Nanobody design against a gamma-glutamylcyclotransferase family protein

The site on this gamma-glutamylcyclotransferase family protein from an unclassified Thiomicrorhabdus posed a problem of mixed chemistry. Hydrophobic side chains lay among carboxylates on its helices and loops, so a binder had to cover greasy surface without stranding charged groups. All structures and binding outcomes here were computed, with no experimental affinity measurements behind them.

Target sequence: MNLFTYGSLMFPEVWQRVVRGNYASRKAYVSGMRRFAVKDELYPAVVEGKVEDRVDGVLYGGLNESDLMLLDVFEGDQYVRQTVTVTLEGGETTQAEVYVFKAQFRNLLEDRDWDAGQFGLQYLQEFIQREKDNFDLSRID

Starting nanobody: EVQLVESGGGVVQPGGSLRLSCVASRITFEGRTVAWYRQTPGNQRDWLATILEGDRTVYADSVKGRFTVSRDNAKNTVYLQMNSLRPEDTALYYCRDKGGNYWGQGTLVTVSS

Co-folded model of the target and the binder:
């Protein structure tokens, strides 16, 4: 199963703390969705948007069911998986799962995009520390 | 205020069983992600088991096959059934509601001959 990521899971430092397997990754985007920062959090969320809206991210391929369950545990109650069509570099499309923010939590979204570059440069280590219990929750050792 | 209260801990011999309960007040557990952890003095908390929406369950390798997490929505309670207990299972056991990041105070389990 393929997973399209658009937030903290795009970063190997986060991904490797959640899943046990090794998966190929490729740059991709999804149309018809918008990404927002989440109030008082370092992570983002996506919701359905206009047809012209686009979210850039990373596609991981061939996830086994066990790792998908660990990802479900990591993402928790605010998100639900949906199947979407993603577009790869070169224009090829494929189906993938994406974690979409539940409608009941939309009041937690700020009216601004989440800045992936800033996250990677400035907030990645703080995010890992804040989410320490969530990584421990998802570890198998 | 939201409270999680664990109970059911105690002293048990190796090979024995205990069932822990985590009762929530001021939130409804149905549909929420609730997890069990344990901790010994001077160590990190160890994740044990999680129950998700739709009562899907995930277990740490160290307890898989011995521990079972379940939920009773009518009692607003999550359980941890612990079988085939070993001395290394001796710890303070906590439940956690992930969405609200609420923790209980813990219940002590001692496995000793």
């Amino acid at each position: 199963m393929n997973l399209f990521t658009y937030g903290s899971l795009m970063f190997p430092e986060v991904w490797q703390r959640v899943v046990r397997g090794n998966y190929a990754s490729r740059k991709a985007y999804v149309s018809g969705m918008r990404r927002f920062a989440v109030k008082d959090e370092l992570y983002p969320a996506v919701v359905e948007g206009k047809v012209e809206d686009r979210v850039d991210g990373v596609l991981y391929g061939g996830l086994n069911e066990s790792d998908l369950m660990l990802l479900d545990v990591f993402e928790g109650d605010q998100y639900v998986r949906q199947t979407v069509t993603v577009t790869l570099e070169g224009g090829e499309t494929t189906q993938a799962e994406v974690y979409v923010f539940k409608a009941q939590f939309r009041n937690l979204l700020e009216d601004r995009d989440w800045d992936a570059g800033q996250f990677g440069l400035q907030y990645l280590q703080e995010f890992i520390q804040r989410e320490k219990d969530n990584f421990d929750l998802s570890r198998i050792d | 205020e939201v409270q999680l209260v664990e109970s059911g801990g105690g002293v048990v011999q190796p090979g024995g069983s205990l069932r822990l309960s985590c009762v929530a007040s001021r939130i409804t557990f149905e549909g929420r992600t609730v997890a069990w952890y344990r901790q010994t003095p001077g160590n990190q908390r160890d994740w044990l088991a999680t129950i998700l929406e739709g009562d899907r369950t995930v277990y740490a390798d160290s307890v898989k096959g011995r521990f079972t997490v379940s939920r009773d929505n009518a009692k607003n309670t999550v359980y941890l059934q612990m079988n085939s207990l070993r001395p290394e299972d001796t710890a303070l056991y906590y439940c956690r509601d992930k969405g609200g990041n609420y923790w209980g105070q813990g219940t002590l389990v001692t496995v000793s001959s």

Residues are numbered sequentially along each chain, without an antibody numbering scheme. In the starting model, the binder's CDR2 lay against target Met69, Asp72 and Val73, its CDR3 reached Phe74, Gly76 and Asn134, and its framework met Asp133, Asp136 and Leu137. Every swap was made in the binder and compared with the reference, the best design up to that point.

Predicted binding by the Leu52Met variant resembled that of the reference, here the starting design. In CDR2, leucine had packed against target Asp72 and Val73. The longer methionine also reached Met69, to no evident benefit, and was not kept.

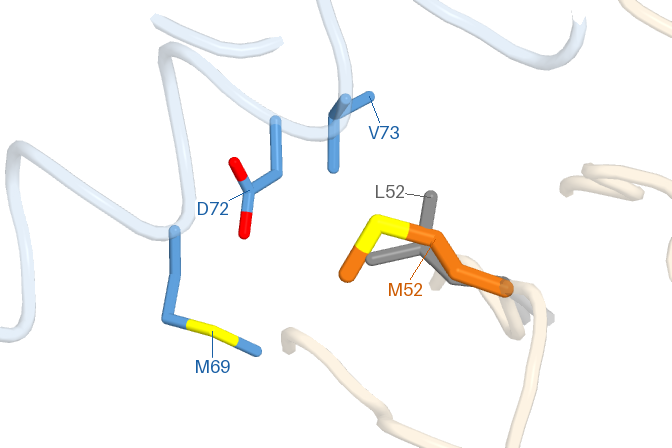
Leu52Met beside target Met69, Asp72 and Val73, with the old side chain gray, the new one orange and target residues blue. These views use one predicted model apiece and draw its polar contacts as dashes; the text follows the consensus of the predictions, so the two can differ.

The binder with Gly99Lys was expected to bind less avidly than the reference. This CDR3 glycine had only grazed target Asp77. A positive charge might seem suited to such a neighbor, but the variant had no reliable docked position, leaving the loss unexplained.

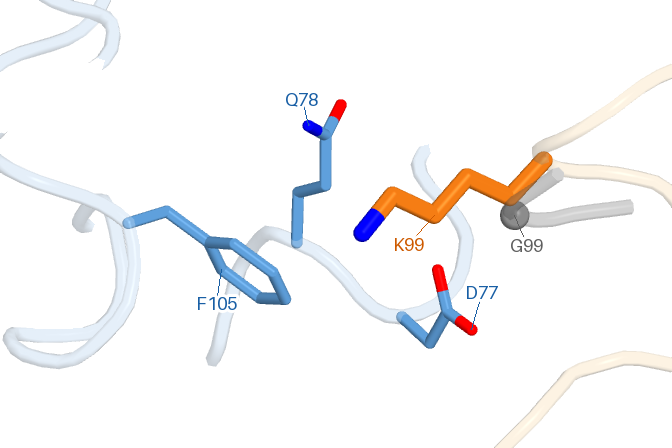
Gly99Lys with target Asp77, Gln78 and Phe105.

Thr50Gln with Lys98Leu was predicted to impair binding. Thr50 in CDR2 had rested on target Val73, while Lys98 in CDR3 had lain against Phe74 and Gly76 and hydrogen-bonded to the Phe74 backbone. Leucine cannot donate that bond, though either swap could have been responsible, and the complex could not be modelled confidently.

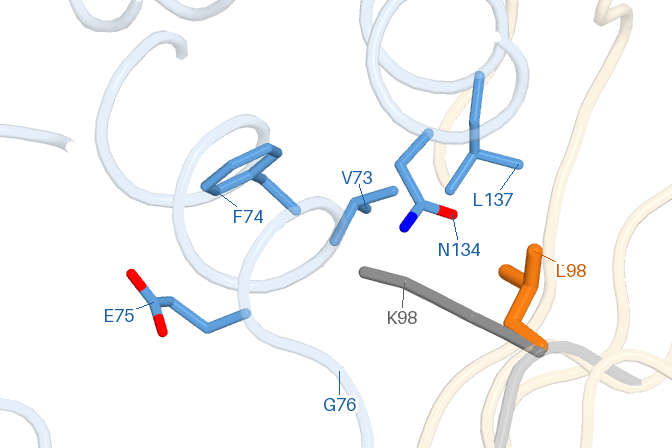
Lys98Leu laid onto the earlier design's pose, with target Val73 through Gly76, Asn134 and Leu137.

When Thr33Ser, Val34Ile and Lys98Arg were applied together, computed binding went up sharply. In CDR1, Thr33 had merely brushed target Gly76 and Asp77, whereas serine hydrogen-bonded to Asp77 through both backbone and side chain. Position 34 made no lasting contact either way. Arg98 kept lysine's bond to the Phe74 backbone and added hydrogen bonds to the Val73 backbone and Asn134, plus a salt bridge to Glu131. Its broad guanidinium group can serve several acceptors at once, which plausibly helped, but no swap was tested alone. All three entered the reference.

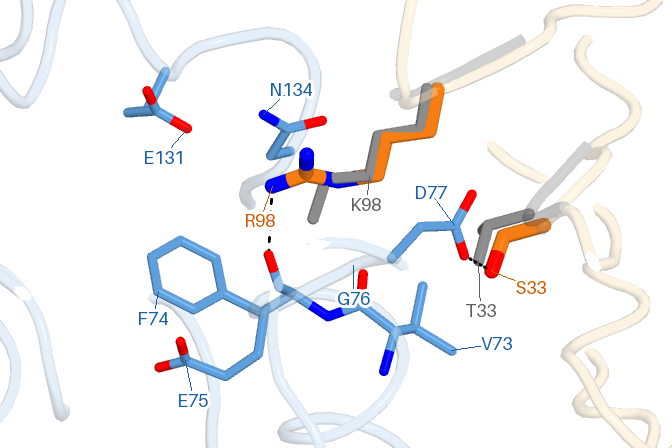
Lys98Arg and Thr33Ser with target Val73 through Asp77, Glu131 and Asn134.

The affinity of the variant with Gly31Gln and Leu52Met was estimated to be higher than that of the reference. Gln31 in CDR1 skimmed target Asp77 as glycine had, and Met52 covered Asp72 and Val73 as leucine had, so the contacts did not explain the gain. Methionine alone had been neutral earlier, but in a different background. Both swaps were carried forward.

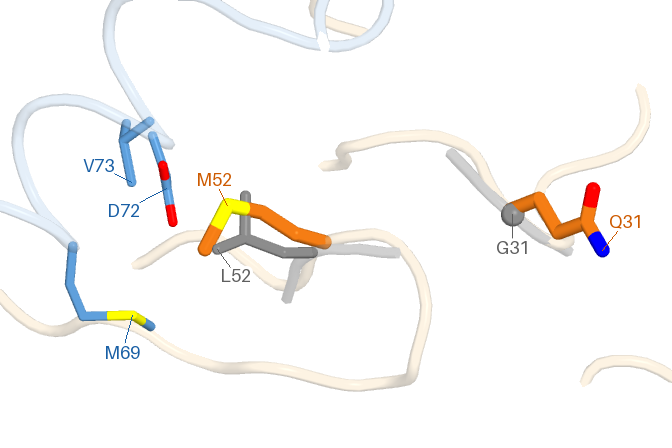
Leu52Met and Gly31Gln, with target Met69, Asp72 and Val73.

Modelled binding by the variant with Arg32Tyr, Arg96Lys and Arg98Gly trailed far behind that of the reference. Position 32 in CDR1 stayed at the fringe of target Asp77. In CDR3, Lys96 lost arginine's hydrogen bonds to Asn134 and the Asp133 backbone, and Gly98 gave up those to Asn134 and the Phe74 backbone. Dismantling this polar network was the likely cost.

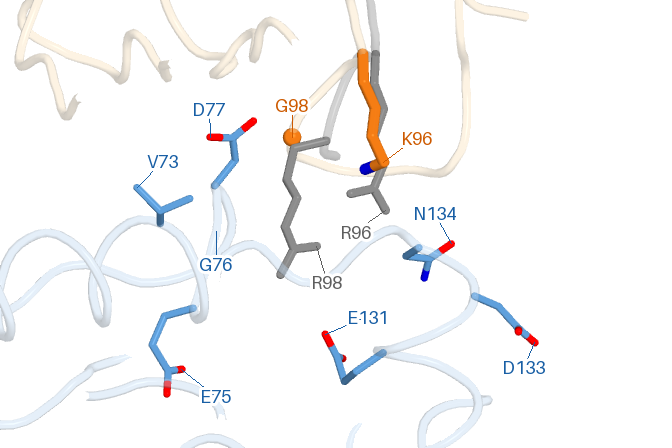
Arg98Gly and Arg96Lys near target Val73, Gly76, Asp77, Asp133 and Asn134.

The binder with Arg96Tyr and Arg98Tyr was expected to bind far less avidly than the reference. No dependable binding arrangement emerged. Both arginines had hydrogen-bonded to target Asn134 and to backbone nearby, and stiff, neutral tyrosines probably could not reproduce that.

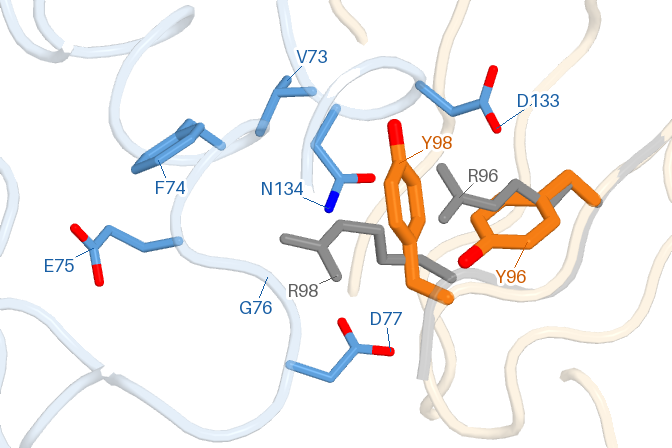
Arg98Tyr and Arg96Tyr laid onto the earlier design's pose, with target Val73 through Asp77, Asp133 and Asn134.

The combination of Arg32Met, Ser33Ala and Thr50Pro was predicted to impair binding severely. Arg32 had been marginal, but alanine removed the hydroxyl that bonded to target Asp77, and proline could have distorted the binder strand facing Val73. The variant's placement was uncertain, so these remained conjectures.

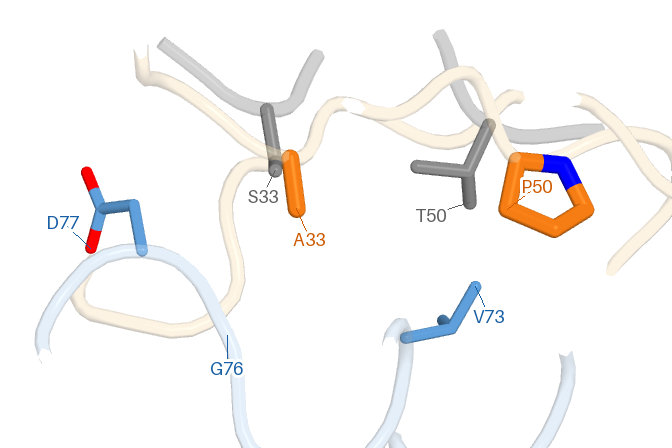
Thr50Pro and Ser33Ala with target Val73, Gly76 and Asp77.

With Glu53Asp applied, computed binding stayed about flat. This CDR2 glutamate had formed a salt bridge with target Lys102, and the shorter aspartate held no steady contact. The bridge therefore seemed to contribute little, as is common for exposed ion pairs. The reference kept Glu53.

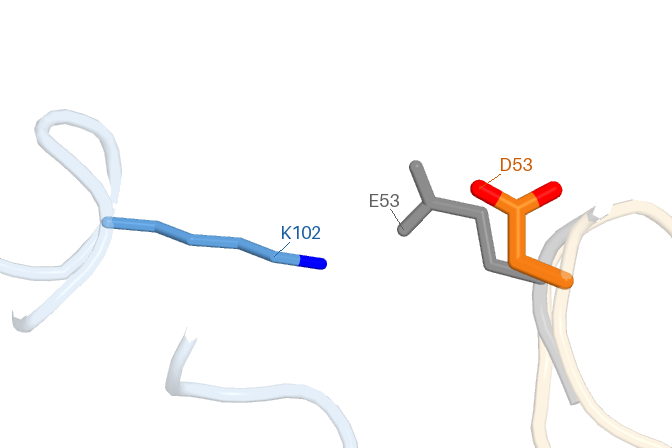
Glu53Asp with target Lys102.

The affinity of the variant with Met52Trp and Arg98Ser was estimated to be far lower than that of the reference. Tryptophan may have crowded target Asp72 and Val73, where methionine had fitted, and serine was probably too short to bridge Phe74 and Asn134 as arginine had. No trustworthy model of the complex was available to check either idea.

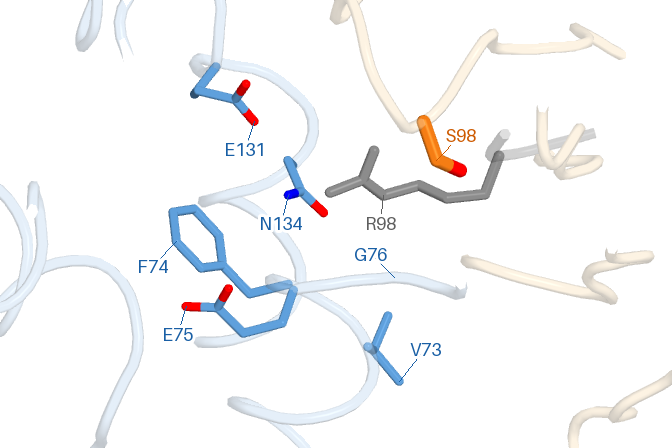
Arg98Ser with target Val73 through Gly76, Glu131 and Asn134.

Predicted binding by the variant with Gln31Met, Glu53Ala and Arg56His fell far short of that of the reference. The binder docked differently, with neither Met31 nor Ala53 in steady contact. In CDR2, Arg56 had formed a salt bridge with target Asp72, despite the like charge of Arg81 nearby. His56 instead lay against Lys39 and hydrogen-bonded to Asp40. Since the Lys102 bridge had seemed dispensable, losing the Asp72 bridge was the stronger suspect, though unproven.

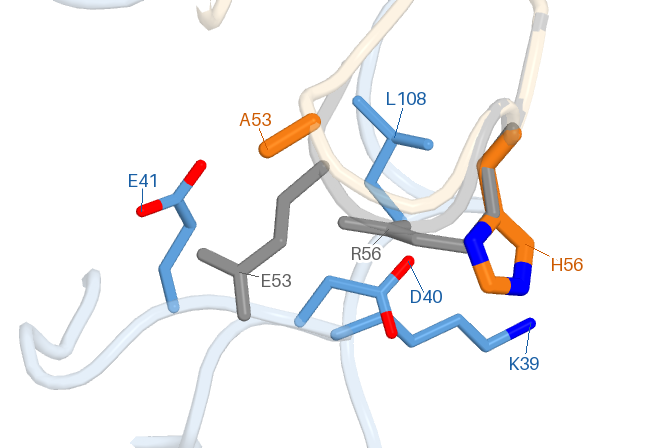
Arg56His and Glu53Ala, with the old binder laid onto the new pose, near target Lys39, Asp40, Glu41 and Leu108.

The binder with Gly99Leu was expected to bind more avidly than the reference. Where glycine had hardly met target Asp77, leucine packed against Asp77, Gln78 and Phe105. Binder Trp47 also gained contact with target Val73, and Arg98 a hydrogen bond to the Val73 backbone. A compact hydrophobic side chain apparently suited a spot where charged lysine had fared poorly in the starting design. Leu99 joined the reference.

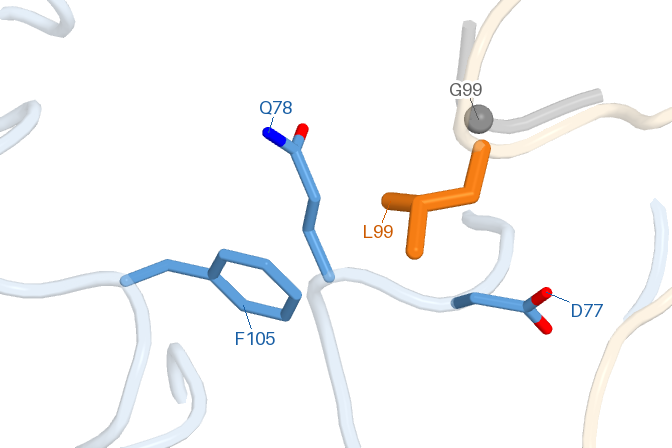
Gly99Leu with target Asp77, Gln78 and Phe105.

Leu99Trp was predicted to weaken binding. Tryptophan still touched target Asp77 and Phe105 but exchanged Gln78 for Gln104. The large, flat ring presumably fitted less well than branched leucine, which was retained.

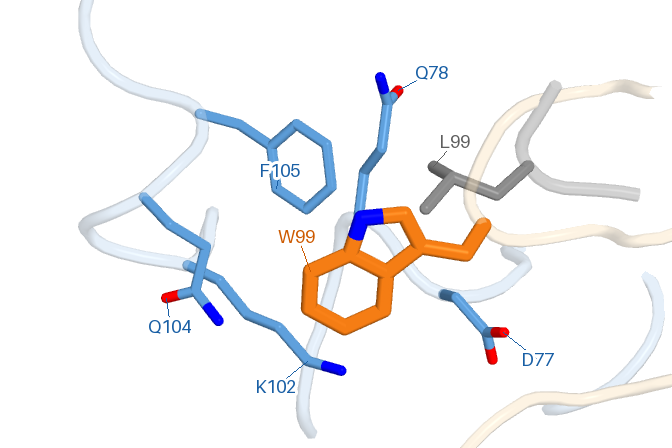
Leu99Trp with target Asp77, Gln78, Lys102, Gln104 and Phe105.

When Thr50Gly and Glu53Leu were applied, computed binding went down steeply. The binder found no convincing position on the target. Glu53 had by then only grazed target Lys102, so suspicion fell on the loss of Thr50's packing against Val73, although a poorly placed Leu53 could also have hurt.

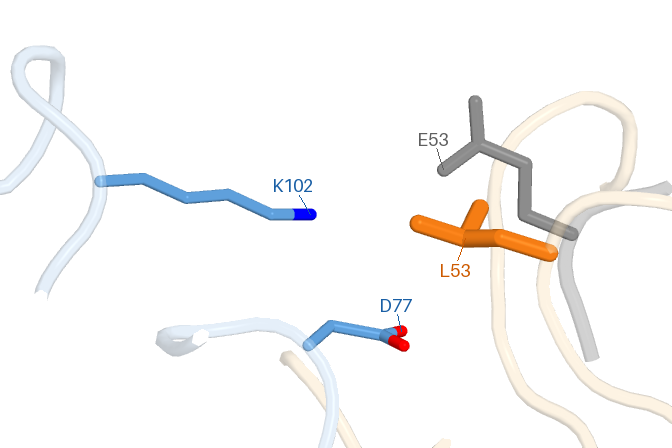
Glu53Leu laid onto the earlier design's pose, with target Asp77 and Lys102.

The affinity of the variant with Met52Leu, Arg98Lys and Leu99Gly was estimated to be far lower than that of the reference. Each swap restored a starting residue. Leu52 lost methionine's contact with target Met69, and Gly99 gave up the packing on Asp77, Gln78 and Phe105. Lys98 still bonded to Asn134 and the Phe74 backbone, but no longer to the Val73 backbone. Binder Asp97 also came close to the like-charged target Asp77. The losses probably added up.

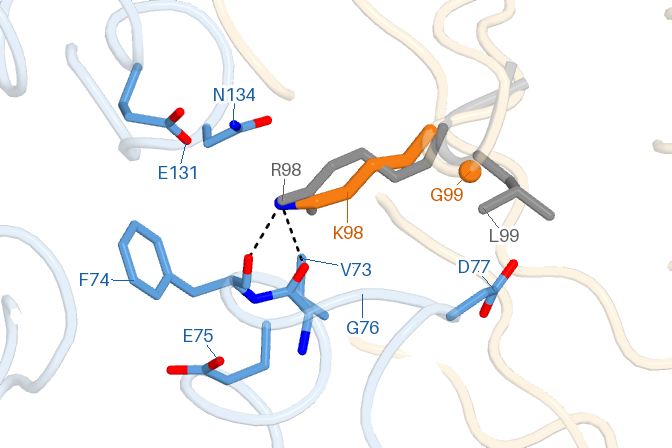
Arg98Lys and Leu99Gly with target Val73 through Asp77, Glu131 and Asn134.

The best design overall carried Gly31Gln, Thr33Ser, Val34Ile, Leu52Met, Lys98Arg and Gly99Leu. It was predicted to bind far better than the start, with a confidently modelled interface.

Final nanobody: EVQLVESGGGVVQPGGSLRLSCVASRITFEQRSIAWYRQTPGNQRDWLATIMEGDRTVYADSVKGRFTVSRDNAKNTVYLQMNSLRPEDTALYYCRDRLGNYWGQGTLVTVSS

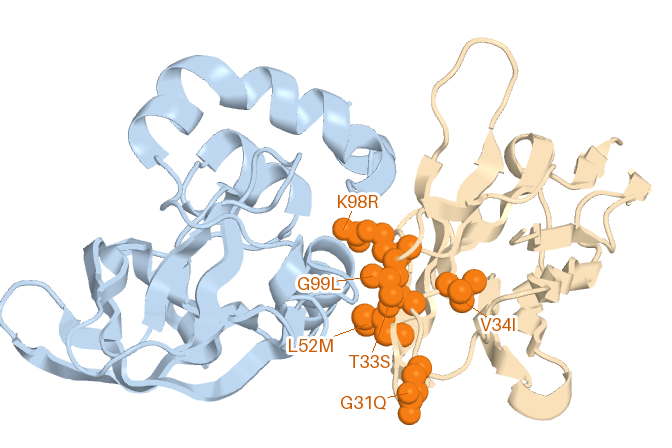
The final complex, with the target pale blue, the binder pale orange and side chains that differ from the start as orange spheres.

For this target, the predictions favored hydrogen-bond donors combined with modest hydrophobic packing. The clearest preference was for a medium-sized nonpolar side chain at binder position 99, facing target Gln78 and Phe105, with leucine ahead of glycine and tryptophan. The better designs also had Arg98 bonding to the Val73 and Phe74 backbone, Arg96 joining it at Asn134, a small hydroxyl at 33 for Asp77, and Arg56 paired with Asp72, although these were only tested in combinations. Binder Thr50, Met52, Val58 and Trp47 covered the helix around target Val73, while the untested Tyr37, Arg45 and Trp103 held Asp133. Glu53's salt bridge appeared optional. The predictions argued against lysine or a bulky ring at 99, and against combinations that replaced the arginines at 56, 96 or 98 or disturbed Thr50.